# Mutating a minibinder against RsmD

Our target is the 16S rRNA (guanine(966)-N(2))-methyltransferase RsmD from Bacteroidota.

Target sequence: MRIIGGEFGGRRFNPPANIPARPTTELAKEALFNILSNSIDLEDIKTLDLFSGTGSITYELVSRGAGMVTAIEKDEKSFAFIKKMATDLKIIDRTTIIRGDVFKFLKQCTAQFDLIFADPPYALANIDELPKLVFEKNLLVPGGIFVMEHGNRNNYEKHPNFSRSKNYGTSLFTIFTAPNNITE

Starting binder, our first template: NEEELEQQAEILREYLRGLRREFRELDEAGKLDEDERRQFRNDIRYNERQYERVRERLREVRARQ

Here is the predicted structure of the unmutated complex.
Amino acid sequence: MRIIGGEFGGRRFNPPANIPARPTTELAKEALFNILSNSIDLEDIKTLDLFSGTGSITYELVSRGAGMVTAIEKDEKSFAFIKKMATDLKIIDRTTIIRGDVFKFLKQCTAQFDLIFADPPYALANIDELPKLVFEKNLLVPGGIFVMEHGNRNNYEKHPNFSRSKNYGTSLFTIFTAPNNITE
Amino acid sequence: NEEELEQQAEILREYLRGLRREFRELDEAGKLDEDERRQFRNDIRYNERQYERVRERLREVRARQ
């Protein structure tokens, strides 16, 4: 696996084989960040990485200049790997790594973020609750972006905050945007 | 850096407060088996360790001012 752009661009990392996370391809991650860079300035933004897995998105966000990245991961082995990588990259002070359930975190969270990314297991029964919680809890700043990676069985085109979807093989990225409160 | 450490501490404190409340309520209601109880304790312990490290870093930064 590789960090693609920014400060750590070209750096490789090798998660243990026993991590139960689906790896995001380098191609899919590159395409996602090209879209994000055209939509939002990544420098110094506050971000949330839900179902962080191997931490691939967290490392990429920090590498591209994000301010604070909060990563939520329930699996002990994935959590331990993310902590080790944050130490090795010397980014501990730019990351908040929480071992916990994503839905429990979202229900309790009162902070707002510029960007929220979620890569839930495709078989997750309550996957549709993710966009619902993000917007009902007002977890995005005005103009903030929520990105969800999911399979072909889910479709969010009718969601009020839907912006667009991109297909990268077996994965879709659906992008949602929070309204901009300055337009009057 | 101090502002970022304060944000980290607040996020962790908020999550821990909610996690402890949920554990207490479910345990008192008799709704947790031994595996679930162990999972709650492990989650609390790991997040407490991170919170304490952030608090220590914050104290160090404040002491240099």

Every structure and binding effect here is a model's prediction, and none is an experimental measurement.

## 1. Leu5Lys/Gln8Glu

Binding with Leu5Lys/Gln8Glu is predicted to hold. Both positions lie in the binder's first helix. Leu5 only grazes the target's Asp93, whereas lysine hydrogen-bonds to that residue's backbone. Gln8 rests against the target's Met68 and hydrogen-bonds to the backbone of Ile92 and Thr95. Glutamate keeps Met68 but trades those bonds for contact and a hydrogen bond with Thr96. Perhaps the exchange is even, though we cannot separate the mutations. We keep the template.

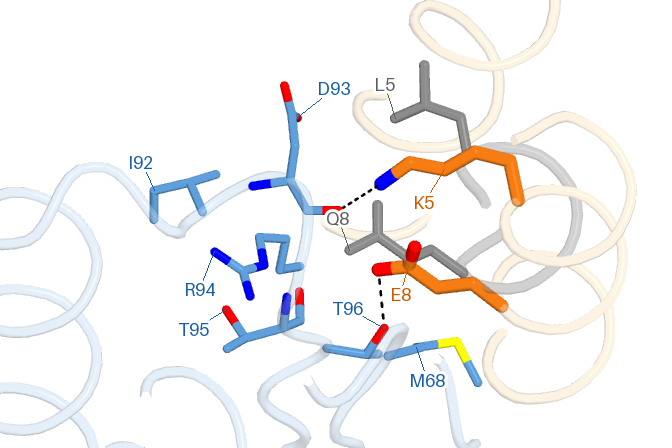
Leu5Lys/Gln8Glu near the target's Met68, Asp93 and Thr96, with old side chains in gray, new ones in orange and target residues in blue. Here and below, any dashes link polar atoms that lie close in one sampled model; the text counts only contacts that most of the models share.

## 2. Gln8Met

For the Gln8Met variant, predicted affinity relative to the template stays level. Methionine cannot make the glutamine's hydrogen bonds, but it lies along the target's Met68 and the stretch from Asp93 to Thr96. The binder's Glu4 also picks up contact with the target's Gly67. Broader packing may make up for the lost polar bonds, and the template stands.

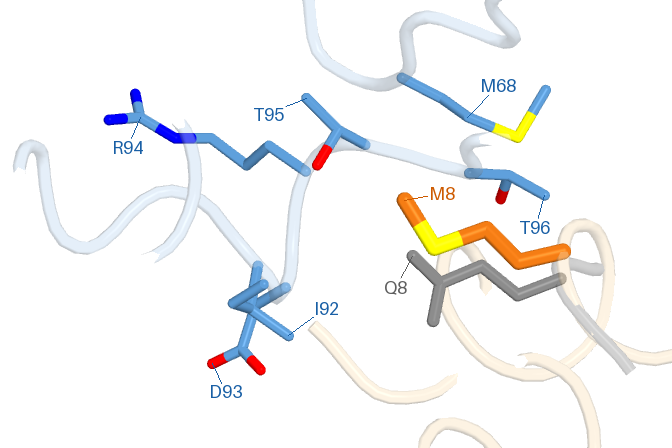
Gln8Met beside the target's Met68 and residues Ile92 to Thr96.

## 3. Glu14Gly

In this binder, Glu14Gly makes no real difference to modelled binding. Glu14, in the first helix, touches the target's Cys109 and Thr110 and hydrogen-bonds to both the side chain and backbone of Thr110. Glycine gives all that up and merely brushes Gln108. We can infer that these bonds are worth little, perhaps because water satisfies the same groups about as well. Glu14 stays.

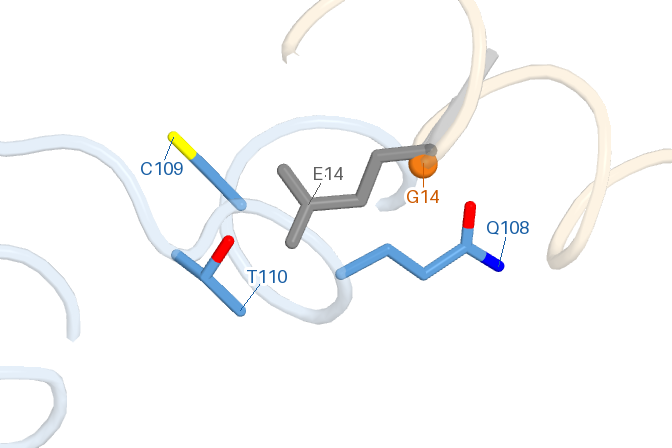
Glu14Gly with the target's Gln108, Cys109 and Thr110.

## 4. Phe40Arg

We check Phe40Arg in silico, and it looks like a wash. Now we are in the binder's second helix, where Phe40 has only glancing contact with the target's Lys104. Arginine puts a positive charge near that lysine. You might expect repulsion, but both side chains are flexible and can probably accommodate each other. We leave the template alone.

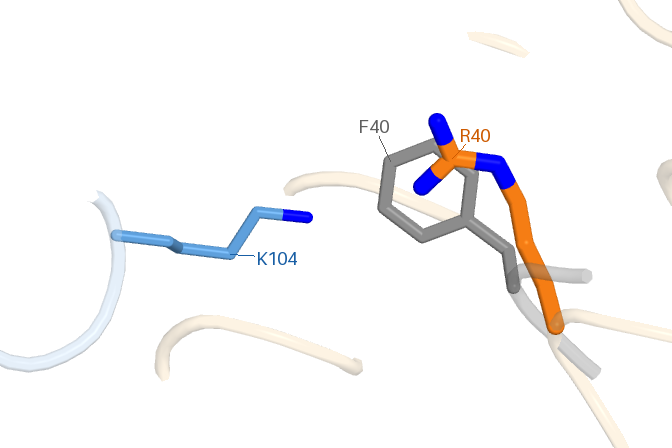
Phe40Arg next to the target's Lys104.

## 5. Gln7Arg

After Gln7Arg, the binder is expected to show a gain in affinity over the template. Gln7, in the first helix, scarcely reaches the target's Lys46 and Met68. The longer arginine lies against Lys46 and hydrogen-bonds to the backbone of Gln112, in a target loop. Its reach likely matters: the hydrocarbon stem can pack while the tip donates a hydrogen bond. We carry Arg7 forward in the new template.

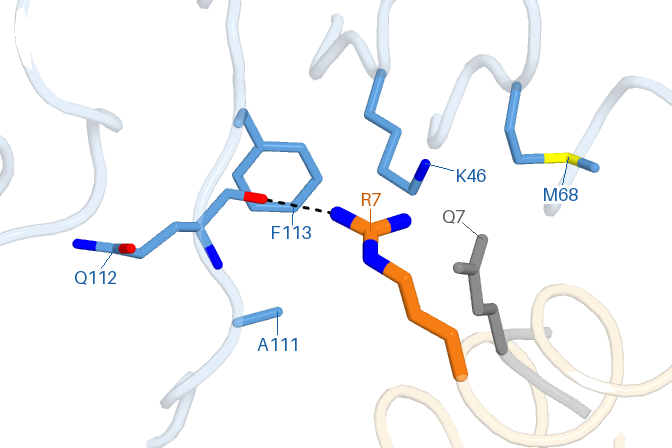
Gln7Arg among the target's Lys46, Met68, Gln112 and Phe113.

## 6. Gln39Tyr/Arg57Phe

Note that Gln39Tyr/Arg57Phe is expected to weaken the complex with the target severely. In the template's second helix, Gln39 sits at the fringe of the target's Arg99, and Arg57 forms a salt bridge with Asp93. With both aromatic rings in place, the binder has no reliably predicted position on the target, so we have no new contacts to read. Phenylalanine cannot form that salt bridge, but this round cannot tell us which mutation does the damage. We discard both.

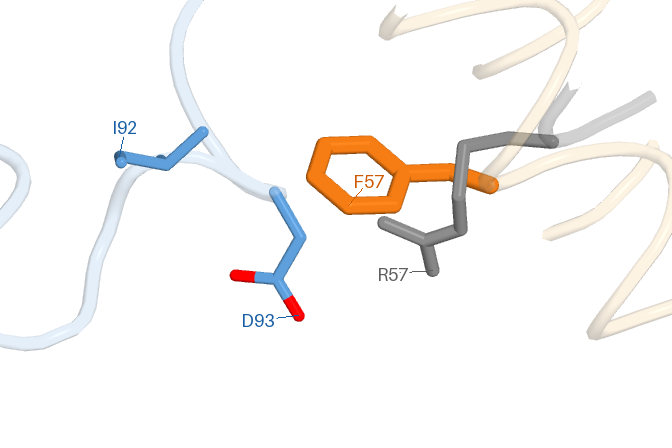
Arg57Phe near the target's Ile92 and Asp93.

## 7. Phe40Tyr

With Phe40Tyr, computed binding holds. The added hydroxyl turns the binder's faint contact with the target's Lys104 into a hydrogen bond. Neither this bond nor the like charge of round 4 shifts the prediction appreciably, which suggests that position 40 is peripheral. We keep phenylalanine.

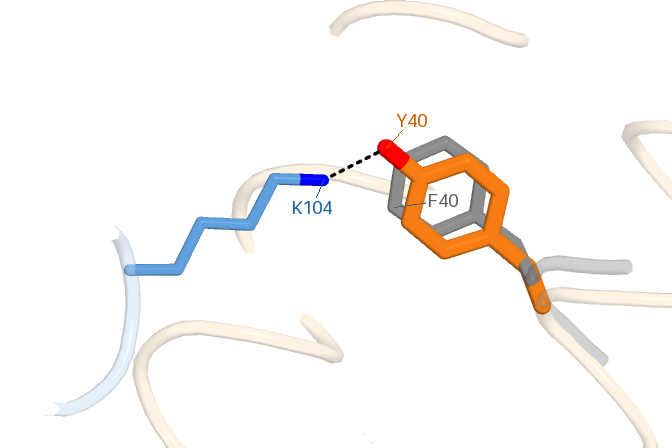
Phe40Tyr alongside the target's Lys104.

## 8. Gln39Asp

For the Gln39Asp variant, modelled affinity stays level with the template's. A negative charge near the target's Arg99 sounds attractive, but the short aspartate makes no lasting contact with the target. Glutamine was hardly touching Arg99 anyway, so little seems to be lost or gained. Gln39 remains.

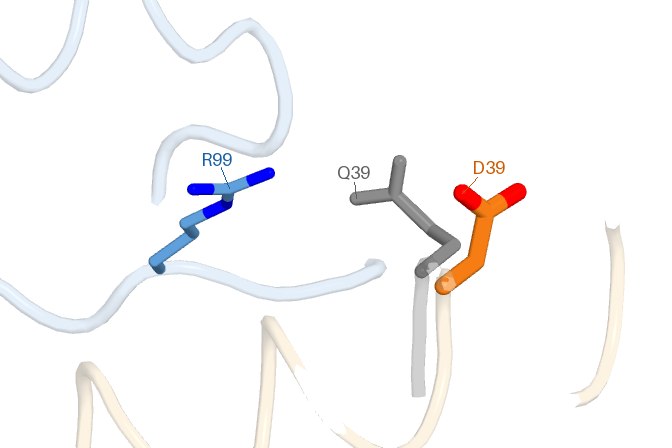
Gln39Asp and the target's Arg99.

## 9. Tyr15Phe

In this binder, Tyr15Phe boosts predicted binding. The ring at position 15, in the first helix, nestles among the target's Ile98, Gly100, Lys104 and Phe105, and tyrosine also hydrogen-bonds to the backbone of Asp101. Phenylalanine keeps the packing and drops the bond.

Why would that help? A hydroxyl must shed water to enter a largely nonpolar site, and its hydrogen bond may not repay that cost. Phe15 joins the template.

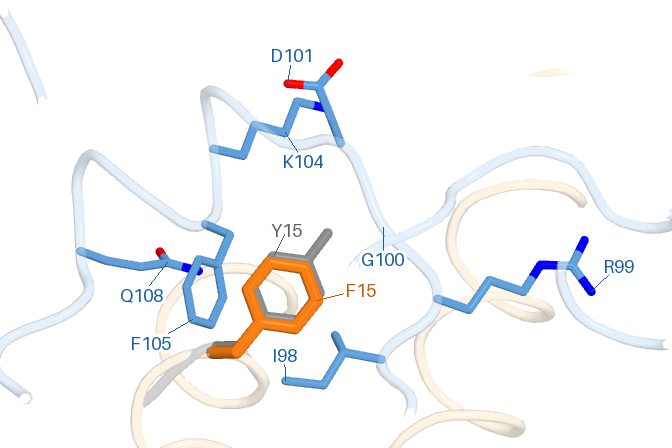
Tyr15Phe among the target's Ile98, Gly100, Asp101, Lys104 and Phe105.

## 10. Gln39Phe

Checked in silico, Gln39Phe looks like a major downgrade. Phenylalanine only skims the target's Arg99, just as glutamine does, so the contacts do not explain the result. Still, aspartate is tolerated here, while both variants with an aromatic ring at this position fare very badly. That makes Tyr39 a suspect in round 6, without clearing Phe57. We reject the mutation.

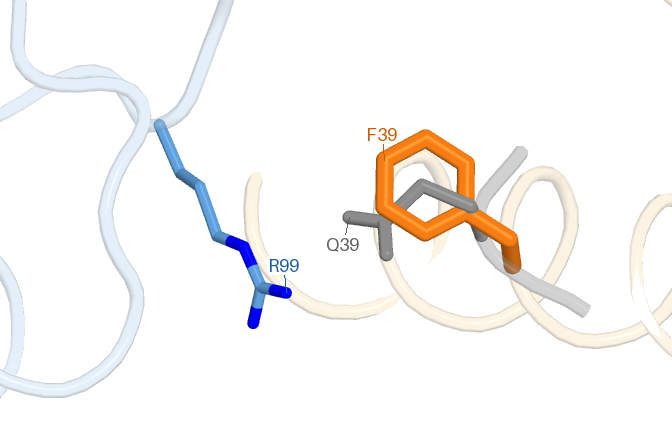
Gln39Phe beside the target's Arg99.

## 11. Glu14Ala

After Glu14Ala, the binder is predicted to match the template in affinity. Like glycine, alanine loses the packing and hydrogen bonds with the target's Thr110 and just grazes Gln108. Elsewhere, the binder's Arg53 loses its hydrogen bonds to the backbone of the target's Ile92 and Thr95. Once again the glutamate appears dispensable, but removing it brings no benefit, so it stays.

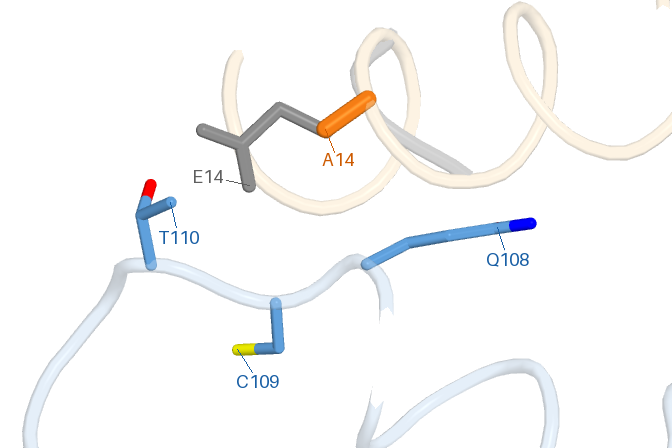
Glu14Ala with the target's Gln108, Cys109 and Thr110.

## 12. Arg7Leu

Arg7Leu is expected to weaken the complex. In the current template, Arg7 lies against the target's Lys46 and Phe113 and hydrogen-bonds to the Gln112 backbone. Leucine touches Lys46 and Met68 but cannot make that bond.

Other binder residues shift too. Ile11 gains contact with the target's Phe113, but Glu4 loses Met68, Gln8 loses a hydrogen bond to Thr70, and Phe15 loses Lys104. Since glutamine and leucine both fall short, this site seems to favor length combined with a hydrogen-bond donor. We keep Arg7.

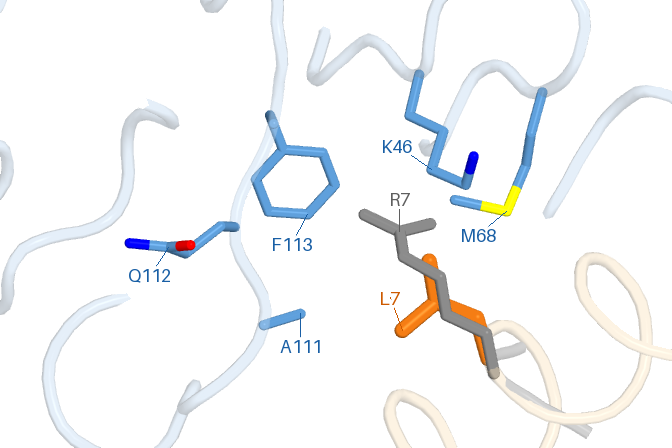
Arg7Leu among the target's Lys46, Met68, Gln112 and Phe113.

## 13. Glu4Val

Binding with Glu4Val is predicted to improve. Near the start of the binder's first helix, glutamate and valine both rest against the target's Met68. The only other change is that the binder's Arg53 loses a salt bridge with the target's Asp93, so the contacts alone do not account for the gain. Plausibly, a small hydrophobic side chain suits the methionine better than a charged one. Val4 goes into the template.

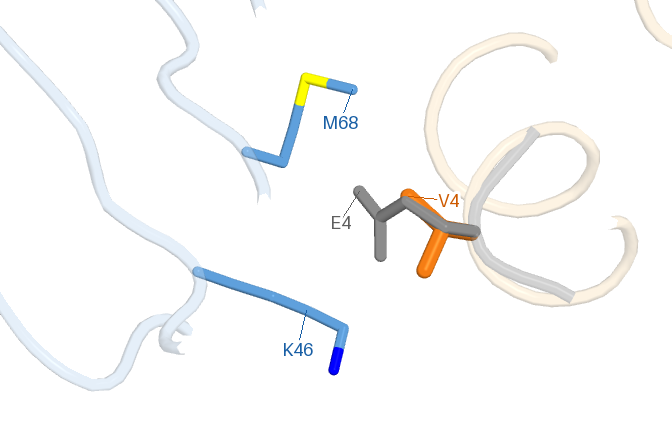
Glu4Val near the target's Lys46 and Met68.

## 14. Asn42Asp/Gln50Glu

For the Asn42Asp/Gln50Glu variant, predicted affinity rises above the template's. Both mutations turn an amide into an acid in the second helix. Position 42 is only marginally in contact with the target's Arg99, before and after.

Gln50, in this template, only brushes the target's Thr96 and Ile97. Glu50 forms a salt bridge with Lys83, presses against Thr96 and hydrogen-bonds to the Ile97 backbone. The binder's Arg57 also settles against the target's Asp93. The visible changes point toward Glu50, but neither mutation is tested alone, so the credit belongs to the pair. We carry both forward.

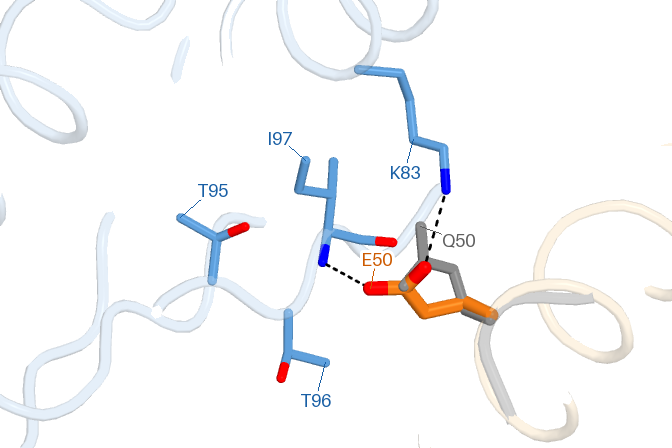
Gln50Glu with the target's Lys83, Thr95, Thr96 and Ile97.

## 15. Glu22Trp/Asp42Gln

In this binder, Glu22Trp/Asp42Gln sharply reduces modelled binding. Glu22, in the first helix, lies against the target's Lys104 and forms a salt bridge with it. Tryptophan keeps the contact but loses the charge pairing. Gln42 gains a hydrogen bond to the target's Arg99, which Asp42 hardly reaches.

Along the first helix, Gln8, Ile11 and Glu14 gain contact with the target's Thr96, Phe113 and Cys109 respectively, while Gln8 loses its bond to Thr70 and Phe15 loses Lys104. Removing negative charges near the target's lysine and arginine may be the cost, or the bulky tryptophan may unsettle the helix. We cannot apportion the blame, and we keep neither mutation.

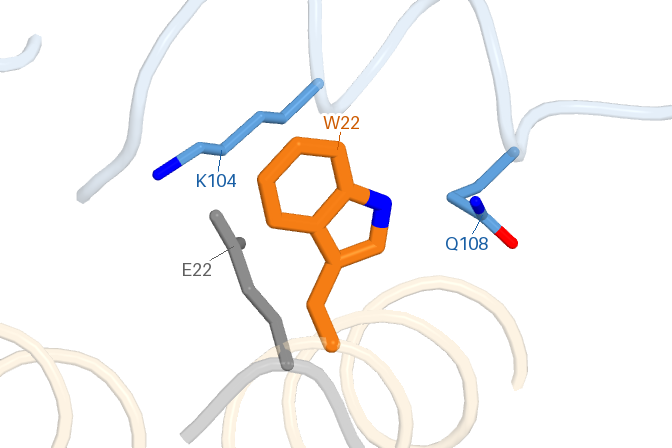
Glu22Trp beside the target's Lys104 and Gln108.

## What this target wants

Our best design is the template from round 14, carrying Glu4Val/Gln7Arg/Tyr15Phe/Asn42Asp/Gln50Glu. Its interface is modelled with confidence, and it is predicted to bind far better than the starting binder.

Final sequence: NEEVLERQAEILREFLRGLRREFRELDEAGKLDEDERRQFRDDIRYNEREYERVRERLREVRARQ

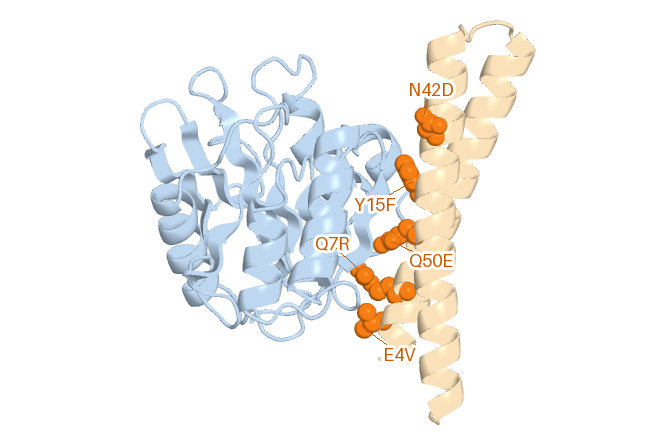
The final complex, with the target in pale blue, the binder in pale orange and side chains that differ from the start as orange spheres.

On the binder's first helix, the predictions favor a hydrophobic face: valine at 4 against the target's Met68, and phenylalanine at 15 among Ile98, Gly100, Lys104 and Phe105. Ile11 and Leu12, never mutated, fill in against the target's Phe105 and Ile98. Position 7 does best with arginine, reaching the Gln112 backbone.

Beyond that face, the favored design answers the target's charges with their opposites. The binder's Glu22 pairs with Lys104, Asp43 with Arg99, Glu50 with Lys83 and Arg57 with Asp93, although none is tested in isolation. Asp42 is retained as part of the pair with Glu50. The binder's Tyr46, Asn47 and Arg53, also unmutated, complete the second helix's contacts, against the target's Phe79, Arg99 and Ile92 respectively.

Positions 8, 14 and 40 accept the substitutions we try without predicted gain, and an extra hydrogen bond is no guarantee of improvement. The predictions argue against an aromatic ring at 39, leucine in place of Arg7, a hydroxyl on the ring at 15, and the combination Glu22Trp/Asp42Gln.